# Shaping a minibinder for an anti-sigma B factor antagonist

How does a small protein grip a surface that is partly oily and partly charged? Our site, on the anti-sigma B factor antagonist of Pseudidiomarina aestuarii, is mostly helical, with a tryptophan, a proline and aliphatic side chains set among serines, glutamines, aspartates and an arginine. A binder has to cover nonpolar surface without stranding polar groups away from water.

Every structure and binding outcome here is computed, and nothing has been measured.

The target sequence: MAATATWSPQEDATVIALSGPLDRNSVPALWQERAKWLAGEGDLTLHLADVEKVDSAGVALLIQAQKILKQQRRTLKLQQANRQLRAIVEVSGVADLLNFND

The starting design, a helical minibinder of 85 residues: EEEEEEEEDEEEDQEEVLMELGMTLLIIVVKRYRRRKKSGGDDDDEDTELLKKLLRSFYRSFPDSSKVPPKYKRIWKKLLAMLLD

Computed backbone of the complex, before any changes:
Amino acid sequence: MAATATWSPQEDATVIALSGPLDRNSVPALWQERAKWLAGEGDLTLHLADVEKVDSAGVALLIQAQKILKQQRRTLKLQQANRQLRAIVEVSGVADLLNFND
Amino acid sequence: EEEEEEEEDEEEDQEEVLMELGMTLLIIVVKRYRRRKKSGGDDDDEDTELLKKLLRSFYRSFPDSSKVPPKYKRIWKKLLAMLLD
């Protein structure tokens, strides 16, 4: 089973669900498609309920996505982030750069 | 309608993406770590160990330092010196 991250639009047009791992093996392909899942208007919510495994590459992806949206005057919101993601963000000292919205 | 199928340096693109994202995060983490130490935070052995863990994890993807792109070589050397000392 390939360790691939995928993204899918939700019925709420401002929400994109991510599924699969966010780790060094999955992040590059997901990042390559960022123009597609960051597309749109206004604030973006990434729903992370189906993201189980996270490492620092996943955190790096989220931080850079936030920076891109901020340059577009948009806000990135994260829903249902698991404990592993939150722990990495806290220890890295970058929690203030992300909006955990739940 | 994506006919500009680049010539598929897909593996190279993956390594470049990881290097770009990883270096950006590491730079942020190191800058914040240094600010905490300057502010009189005595030591944060856990923060230092996390930094080393991130560096080791990152360097495992690029075991040959000669393949580090030129734009990252200066920062790469600084971070490696921090890991060794």

Each trial modifies the best design so far, which we call the parent sequence. Residues belong to the binder unless identified as the target's.

## Trial 1: Ile27Ala, Ser57Glu

We begin with alanine in place of Ile27 and glutamate in place of Ser57, a pair predicted to be neutral. Position 27, in the first helix, makes no lasting target contact either way. In the second helix, Glu57 gains hydrogen bonds to the target's Ser56 but approaches its negatively charged Asp55, so attraction and repulsion may cancel. We keep the starting design.

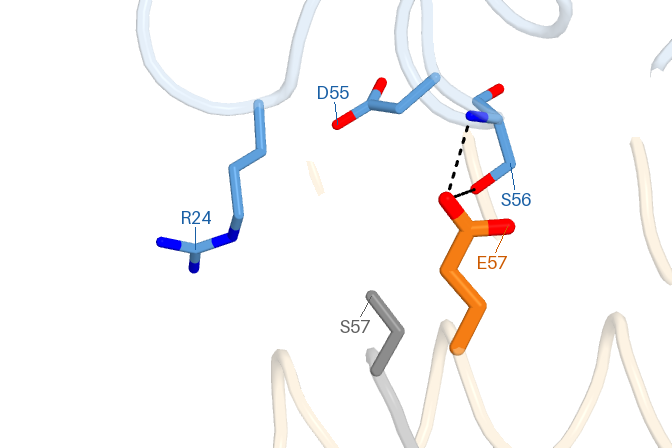
Glutamate in place of Ser57 near target Arg24, Asp55 and Ser56, with the old side chain gray, the new one orange and target residues blue. Each close-up shows one of several predicted models, with close polar atoms joined by dashes; the description keeps to bonds found in a majority of the models.

## Trial 2: Val17Met, Leu18Gln

Methionine in place of Val17, with glutamine in place of Leu18, is predicted to be strongly deleterious. In the parent sequence, these first-helix residues both rest on the target's Pro28, with Val17 also reaching its Trp31 and Leu18 its Arg24. The variant has no reliable placement. Added flexibility or polarity could spoil this nonpolar contact, but we cannot separate the two.

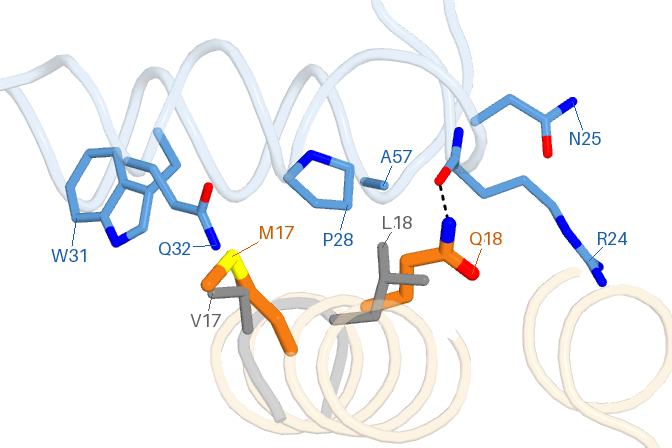
Methionine at 17 and glutamine at 18, with target Arg24, Pro28 and Trp31.

## Trial 3: Gln14Phe, Val29Ile, Leu50Ile

Next come phenylalanine in place of Gln14 and isoleucine in place of both Val29 and Leu50. The combination is predicted to be deleterious. The original residues touch the target's Pro28, Ser92 and Val91, respectively. The new complex is too uncertain to show which substitution causes the trouble, and we discard all three.

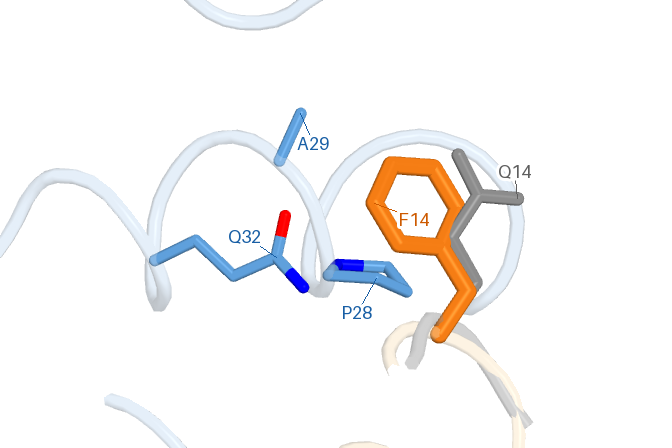
Phenylalanine in place of Gln14, beside target Pro28, Ala29 and Gln32.

## Trial 4: Gln14Lys, Leu25Phe, Ser57Glu

Lysine in place of Gln14, phenylalanine in place of Leu25 and glutamate in place of Ser57 are together predicted to be beneficial. Midway along the first helix, Phe25 keeps leucine's contacts with the target's Val59 and Ala60 and extends to its Ile63 and Ser92. Lys14 stays on target Pro28, Glu57 grazes target Arg24, and Thr24 loosens from target Gln64. The ring's wider coverage is a plausible explanation, although it is not tested alone. This becomes the parent sequence.

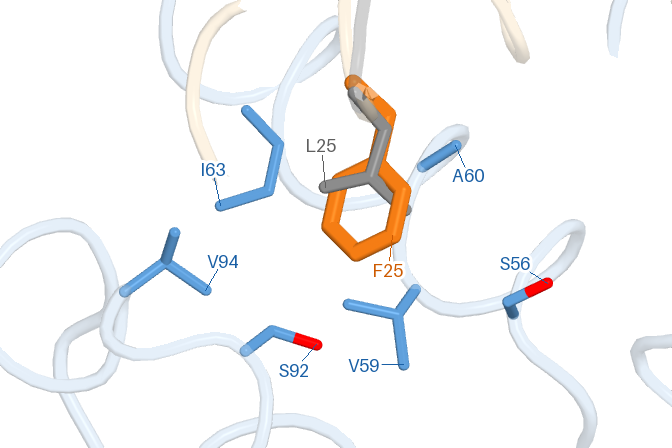
Phenylalanine in place of Leu25, among target Val59, Ala60, Ile63 and Ser92.

## Trial 5: Val29Tyr

Tyrosine in place of Val29 is predicted to be strongly deleterious on its own. Valine sits one turn beyond Phe25, against the target's Ser92, whereas the tyrosine variant cannot be positioned with confidence. The likely reading is that this spot lacks room for a large ring.

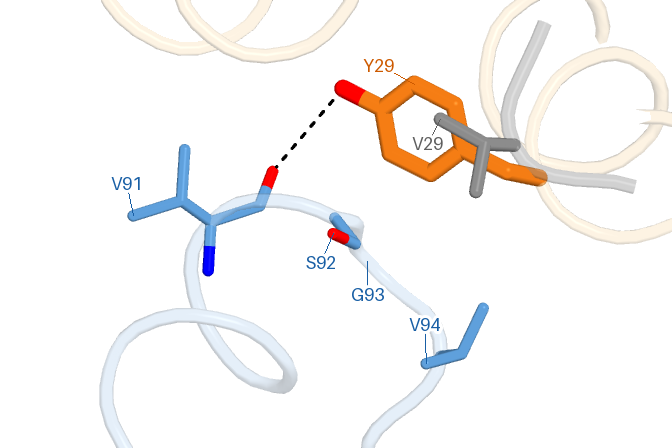
Tyrosine in place of Val29, near target Val91, Ser92, Gly93 and Val94.

## Trial 6: Lys14Gln, Arg32Glu, Glu57Asn

Now take glutamine in place of Lys14, glutamate in place of Arg32 and asparagine in place of Glu57. The predicted effect is strongly deleterious, with no dependable model of the complex. Arg32 ordinarily forms a salt bridge with the target's Asp96, hydrogen-bonds to its Gly93 backbone and lies against its Leu97. Glutamate would bring a like charge toward that aspartate, making it the main suspect, though the other substitutions may contribute.

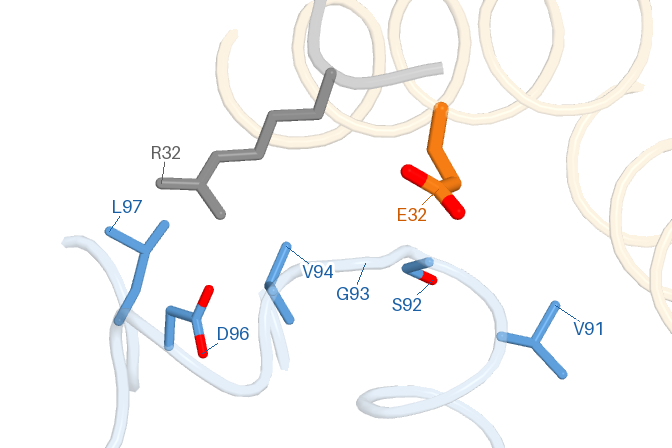
Glutamate in place of Arg32, with target Gly93, Asp96 and Leu97.

## Trial 7: Val17Ile, Ser39Ala

Isoleucine in place of Val17 and alanine in place of Ser39 give a change predicted to be beneficial, and both are carried forward. Ile17 retains the target's Pro28 and Trp31 and adds its Gln32, while Glu57 gains a hydrogen bond to the target's Ser56 backbone. Position 39 stays out of steady contact. Isoleucine's extra carbon may improve the fit, though alanine could also help by stabilizing the helix.

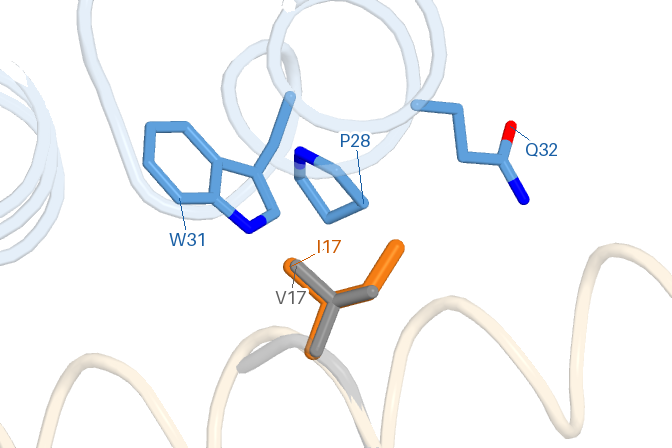
Isoleucine in place of Val17, beside target Pro28, Trp31 and Gln32.

## Trial 8: Leu79Val

With valine in place of Leu79, the prediction is deleterious. Neither side chain, in the third helix, holds a contact with the target. Elsewhere, Glu57 loses its hydrogen bonds to target Ser56, while Leu51 and Leu54 pick up target Val91 and Ile88. Valine is smaller and less suited to helices, so the effect may pass through the binder's own fold.

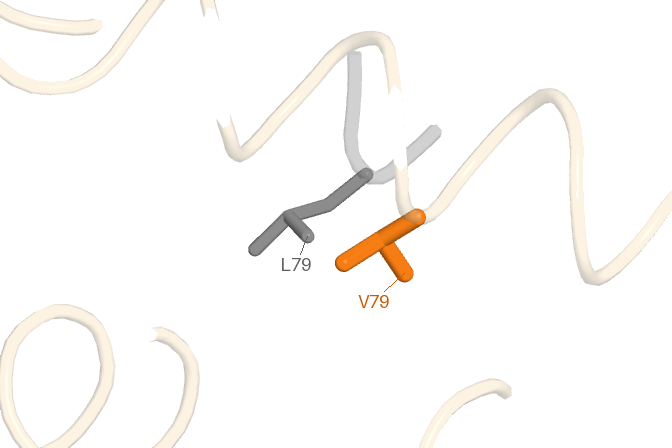
Valine in place of Leu79, with no target residue close enough to draw.

## Trial 9: Ile17Val, Leu21Phe, Ile28Leu

Valine in place of Ile17, phenylalanine in place of Leu21 and leucine in place of Ile28 are predicted to be strongly deleterious as a set. No trustworthy binding arrangement emerges. In the parent sequence, Leu21 fits among the target's Trp31, Leu61 and Gln64, where a ring might be too bulky. However, position 17 also reverts to a shorter side chain, and Ile28 changes at the fringe of the interface.

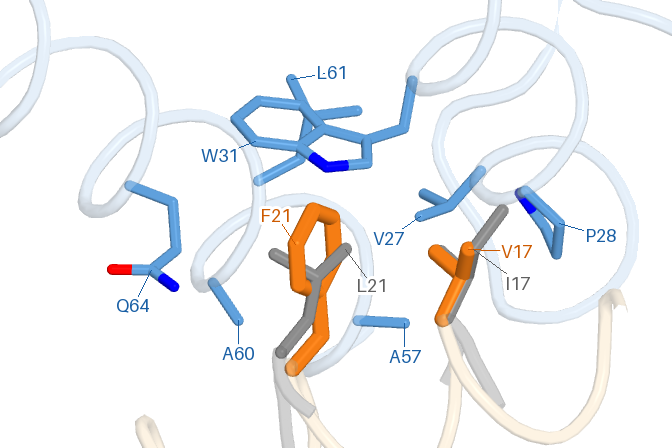
Phenylalanine at 21 and valine at 17, with target Pro28, Trp31, Leu61 and Gln64.

## Trial 10: Leu21Ile, Phe25Tyr, Val29Ser

Here we have isoleucine in place of Leu21, tyrosine in place of Phe25 and serine in place of Val29, and the result is predicted to be strongly deleterious. Position 21 trades the target's Gln64 for its Ala60. Tyr25 hydrogen-bonds to the target's Ser92 but gives up its Ile63 and Val94, and Ser29 only skims the surface. The new hydrogen bond apparently cannot repay the lost nonpolar packing.

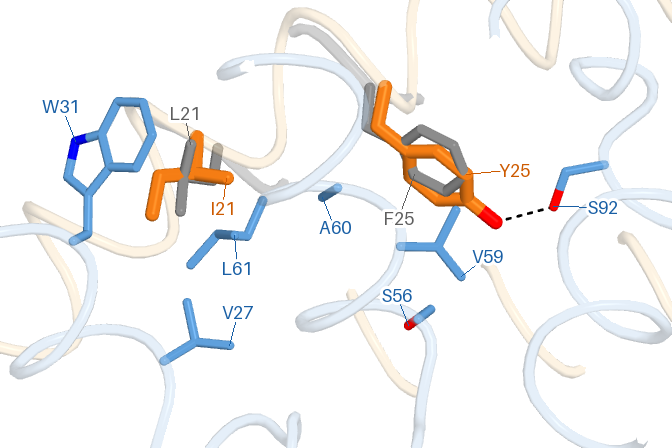
Tyrosine at 25 and isoleucine at 21, with target Trp31, Val59, Ala60 and Ser92.

## Trial 11: Leu21Ile, Arg36Met, Leu54Phe

Combining isoleucine in place of Leu21, methionine in place of Arg36 and phenylalanine in place of Leu54 is also predicted to be strongly deleterious. Ile21 keeps the target's Trp31 and gains its Ala60, but loses its Leu61 and Gln64. Met36 gives up a faint contact with target Gly93. Phe54 adds target Val91, while Val29 slips off target Ser92. Both Ile21 variants fare poorly, hinting that leucine's branching fits better.

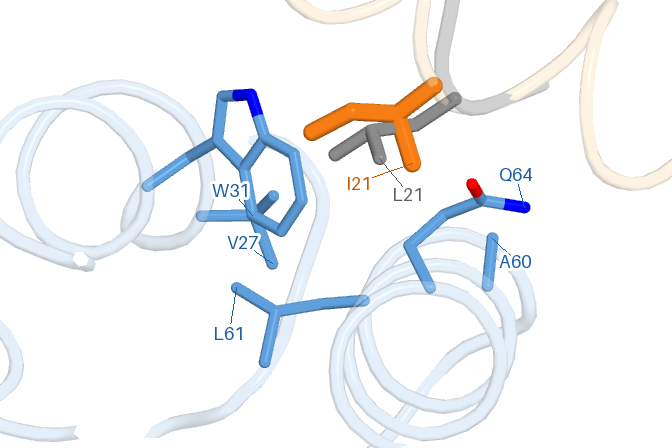
Isoleucine in place of Leu21, with target Trp31, Ala60, Leu61 and Gln64.

## Trial 12: Ile17His, Leu21Asn

Histidine in place of Ile17, alongside asparagine in place of Leu21, is predicted to be strongly deleterious. The original side chains, one turn apart, both lean on the target's Trp31, and the variant's position on the target is unresolved. Polar replacements would probably have to shed water there without finding good hydrogen-bond partners.

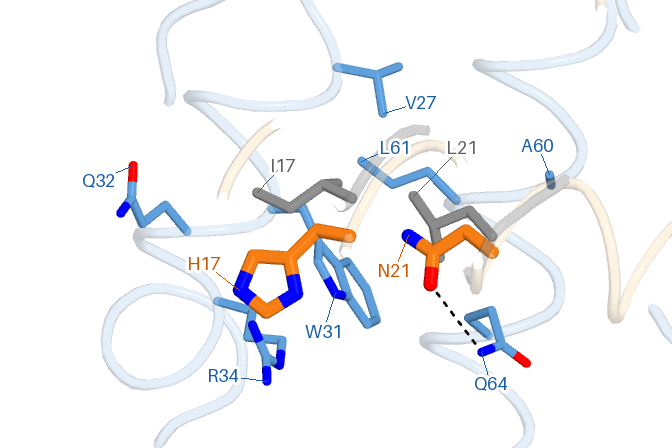
Asparagine at 21 and histidine at 17, around target Trp31, Gln32, Leu61 and Gln64.

## Trial 13: Gly22Leu

Leucine in place of Gly22 is predicted to be beneficial, giving us a new parent sequence. Glycine has no lasting target contact, whereas leucine reaches the target's Ala57. Lys14 also gains target Ala29 and Gln32, although Leu18 leaves target Pro28 and Glu57 loses its hydrogen bonds to target Ser56. This lone substitution probably helps by covering nonpolar surface and steadying the first helix.

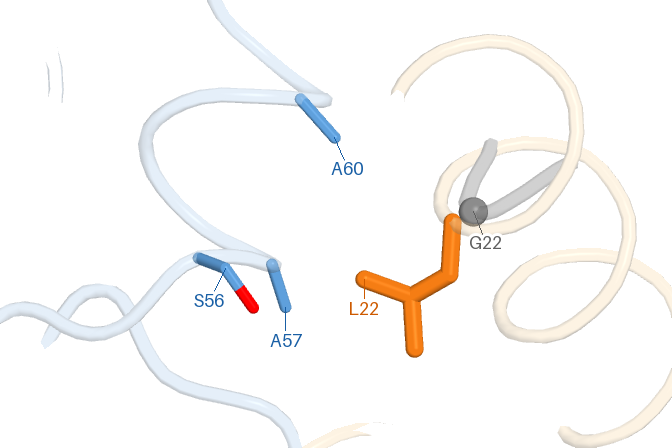
Leucine in place of Gly22, near target Ser56, Ala57 and Ala60.

## Trial 14: Leu18Gln, Thr24Ser

For glutamine in place of Leu18 and serine in place of Thr24, the predicted outcome is strongly deleterious. Gln18 exchanges packing against the target's Arg24 for a hydrogen bond to its backbone, and touches target Pro28. Ser24 hydrogen-bonds to target Gln64, which threonine only brushed. Such bonds must compete with water and may be worth less than leucine's packing. Gln18 also appears in trial 2, though never alone.

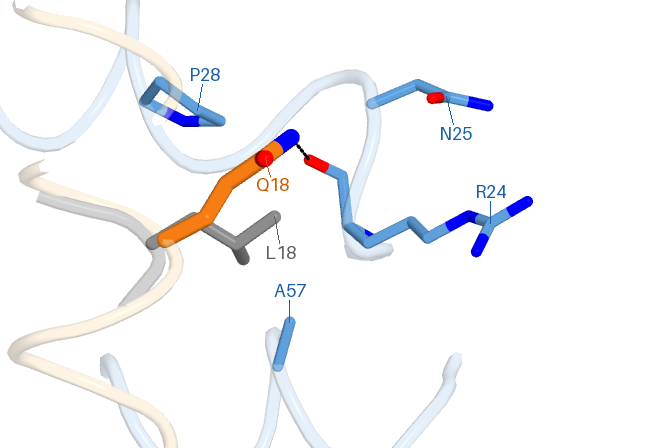
Glutamine in place of Leu18, with target Arg24, Asn25 and Pro28.

## Trial 15: Asp13Arg, Leu50Gln, Ser61Thr

Arginine in place of Asp13, glutamine in place of Leu50 and threonine in place of Ser61 are jointly predicted to be beneficial, and we retain them. Each preserves its predecessor's contact: position 13 brushes the target's Gln32, position 50 rests on its Val91, and position 61 hydrogen-bonds to its Arg24. Glu57 regains its hydrogen bonds to target Ser56, but these contacts do not clearly explain the gain.

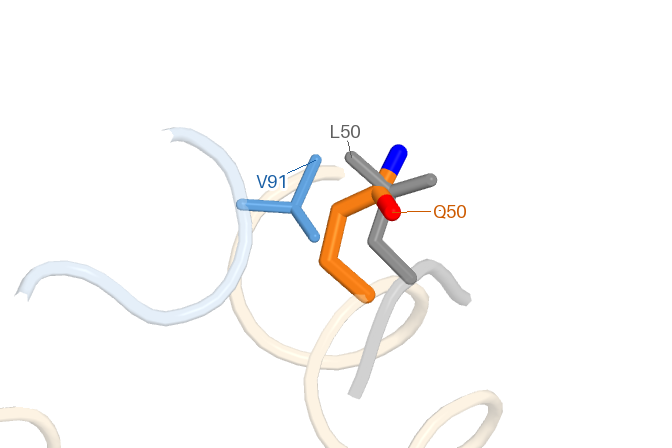
Glutamine in place of Leu50, beside target Val91.

## Trial 16: Phe58Met

Methionine in place of Phe58 is predicted to be strongly deleterious. Neither residue steadily touches the target, yet Leu54 loses target Ser92 while Phe25 gains target Val94. The ring may brace the second helix within the binder, although the interface contacts leave the size of the loss unexplained.

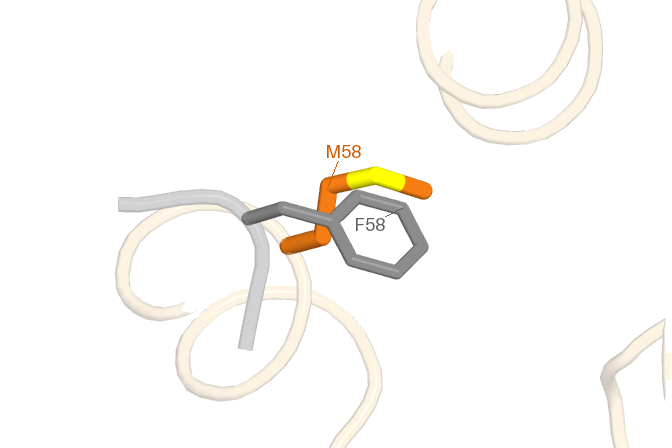
Methionine in place of Phe58, with no target residue near enough to show.

## Trial 17: Ile28Leu, Glu49Arg, Phe58Met

Leucine in place of Ile28, arginine in place of Glu49 and methionine in place of Phe58 make a combination predicted to be strongly deleterious. Leu28 settles against the target's Val94, replacing light contacts with its Ile63, Val94 and Leu97. Positions 49 and 58 make no sustained target contact. Met58 alone is costly in trial 16, and its companions do not rescue it.

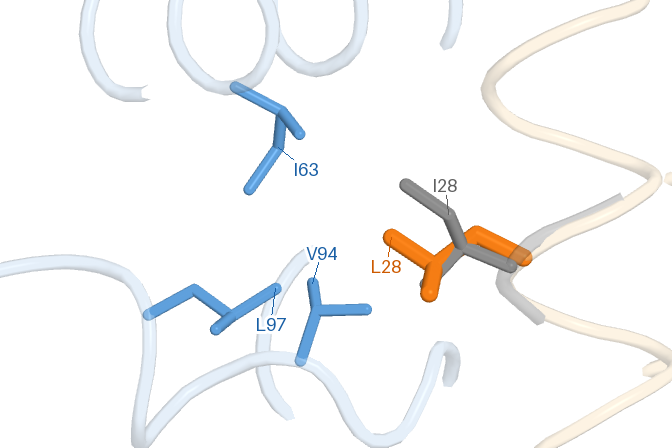
Leucine in place of Ile28, with target Ile63, Val94 and Leu97.

## What this target asks of a binder

The best design comes from trial 15 and incorporates the substitutions of trials 4, 7 and 13. It is predicted to be far better than the starting design, with a confidently modelled interface.

Its sequence: EEEEEEEEDEEERKEEILMELLMTFLIIVVKRYRRRKKAGGDDDDEDTEQLKKLLREFYRTFPDSSKVPPKYKRIWKKLLAMLLD

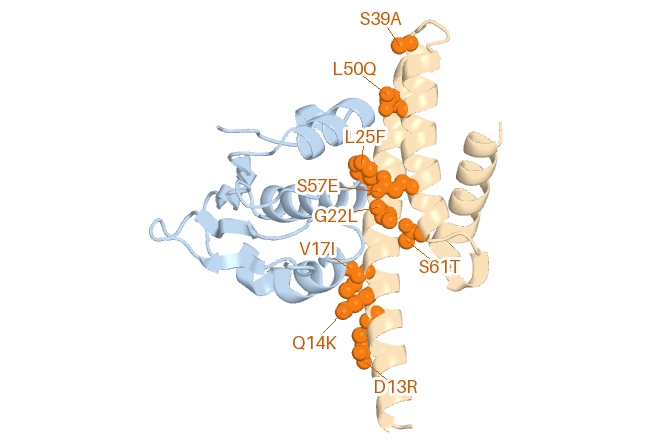
The final complex, with the target pale blue, the binder pale orange and side chains that differ from the start as orange spheres.

The predictions favor a closely fitted nonpolar stripe along the first helix. Ile17 and Leu21 cover the target's Trp31, Leu18 lies against its Arg24, and Leu22 reaches its Ser56 and Ala57. Phe25 spans the target's Val59, Ala60, Ile63 and Ser92, with compact Val29 beside that serine.

Around this stripe, the favored designs keep a positive Arg32 facing the target's Asp96. From the second helix, Glu57 forms a salt bridge and Thr61 a hydrogen bond with the target's Arg24, and Leu54 meets its Ser92. Charge matching remains imperfect, with Glu57 near target Asp55 and Arg60 near target Arg24.

The predictions argue against a large ring at 29 and, less directly because these come in combinations, against polar residues at 17, 18 or 21, reshaping Leu21, tyrosine at 25 and a negative charge at 32. They also favor keeping Phe58 and Leu79, which probably support the fold that holds the contacting side chains in place.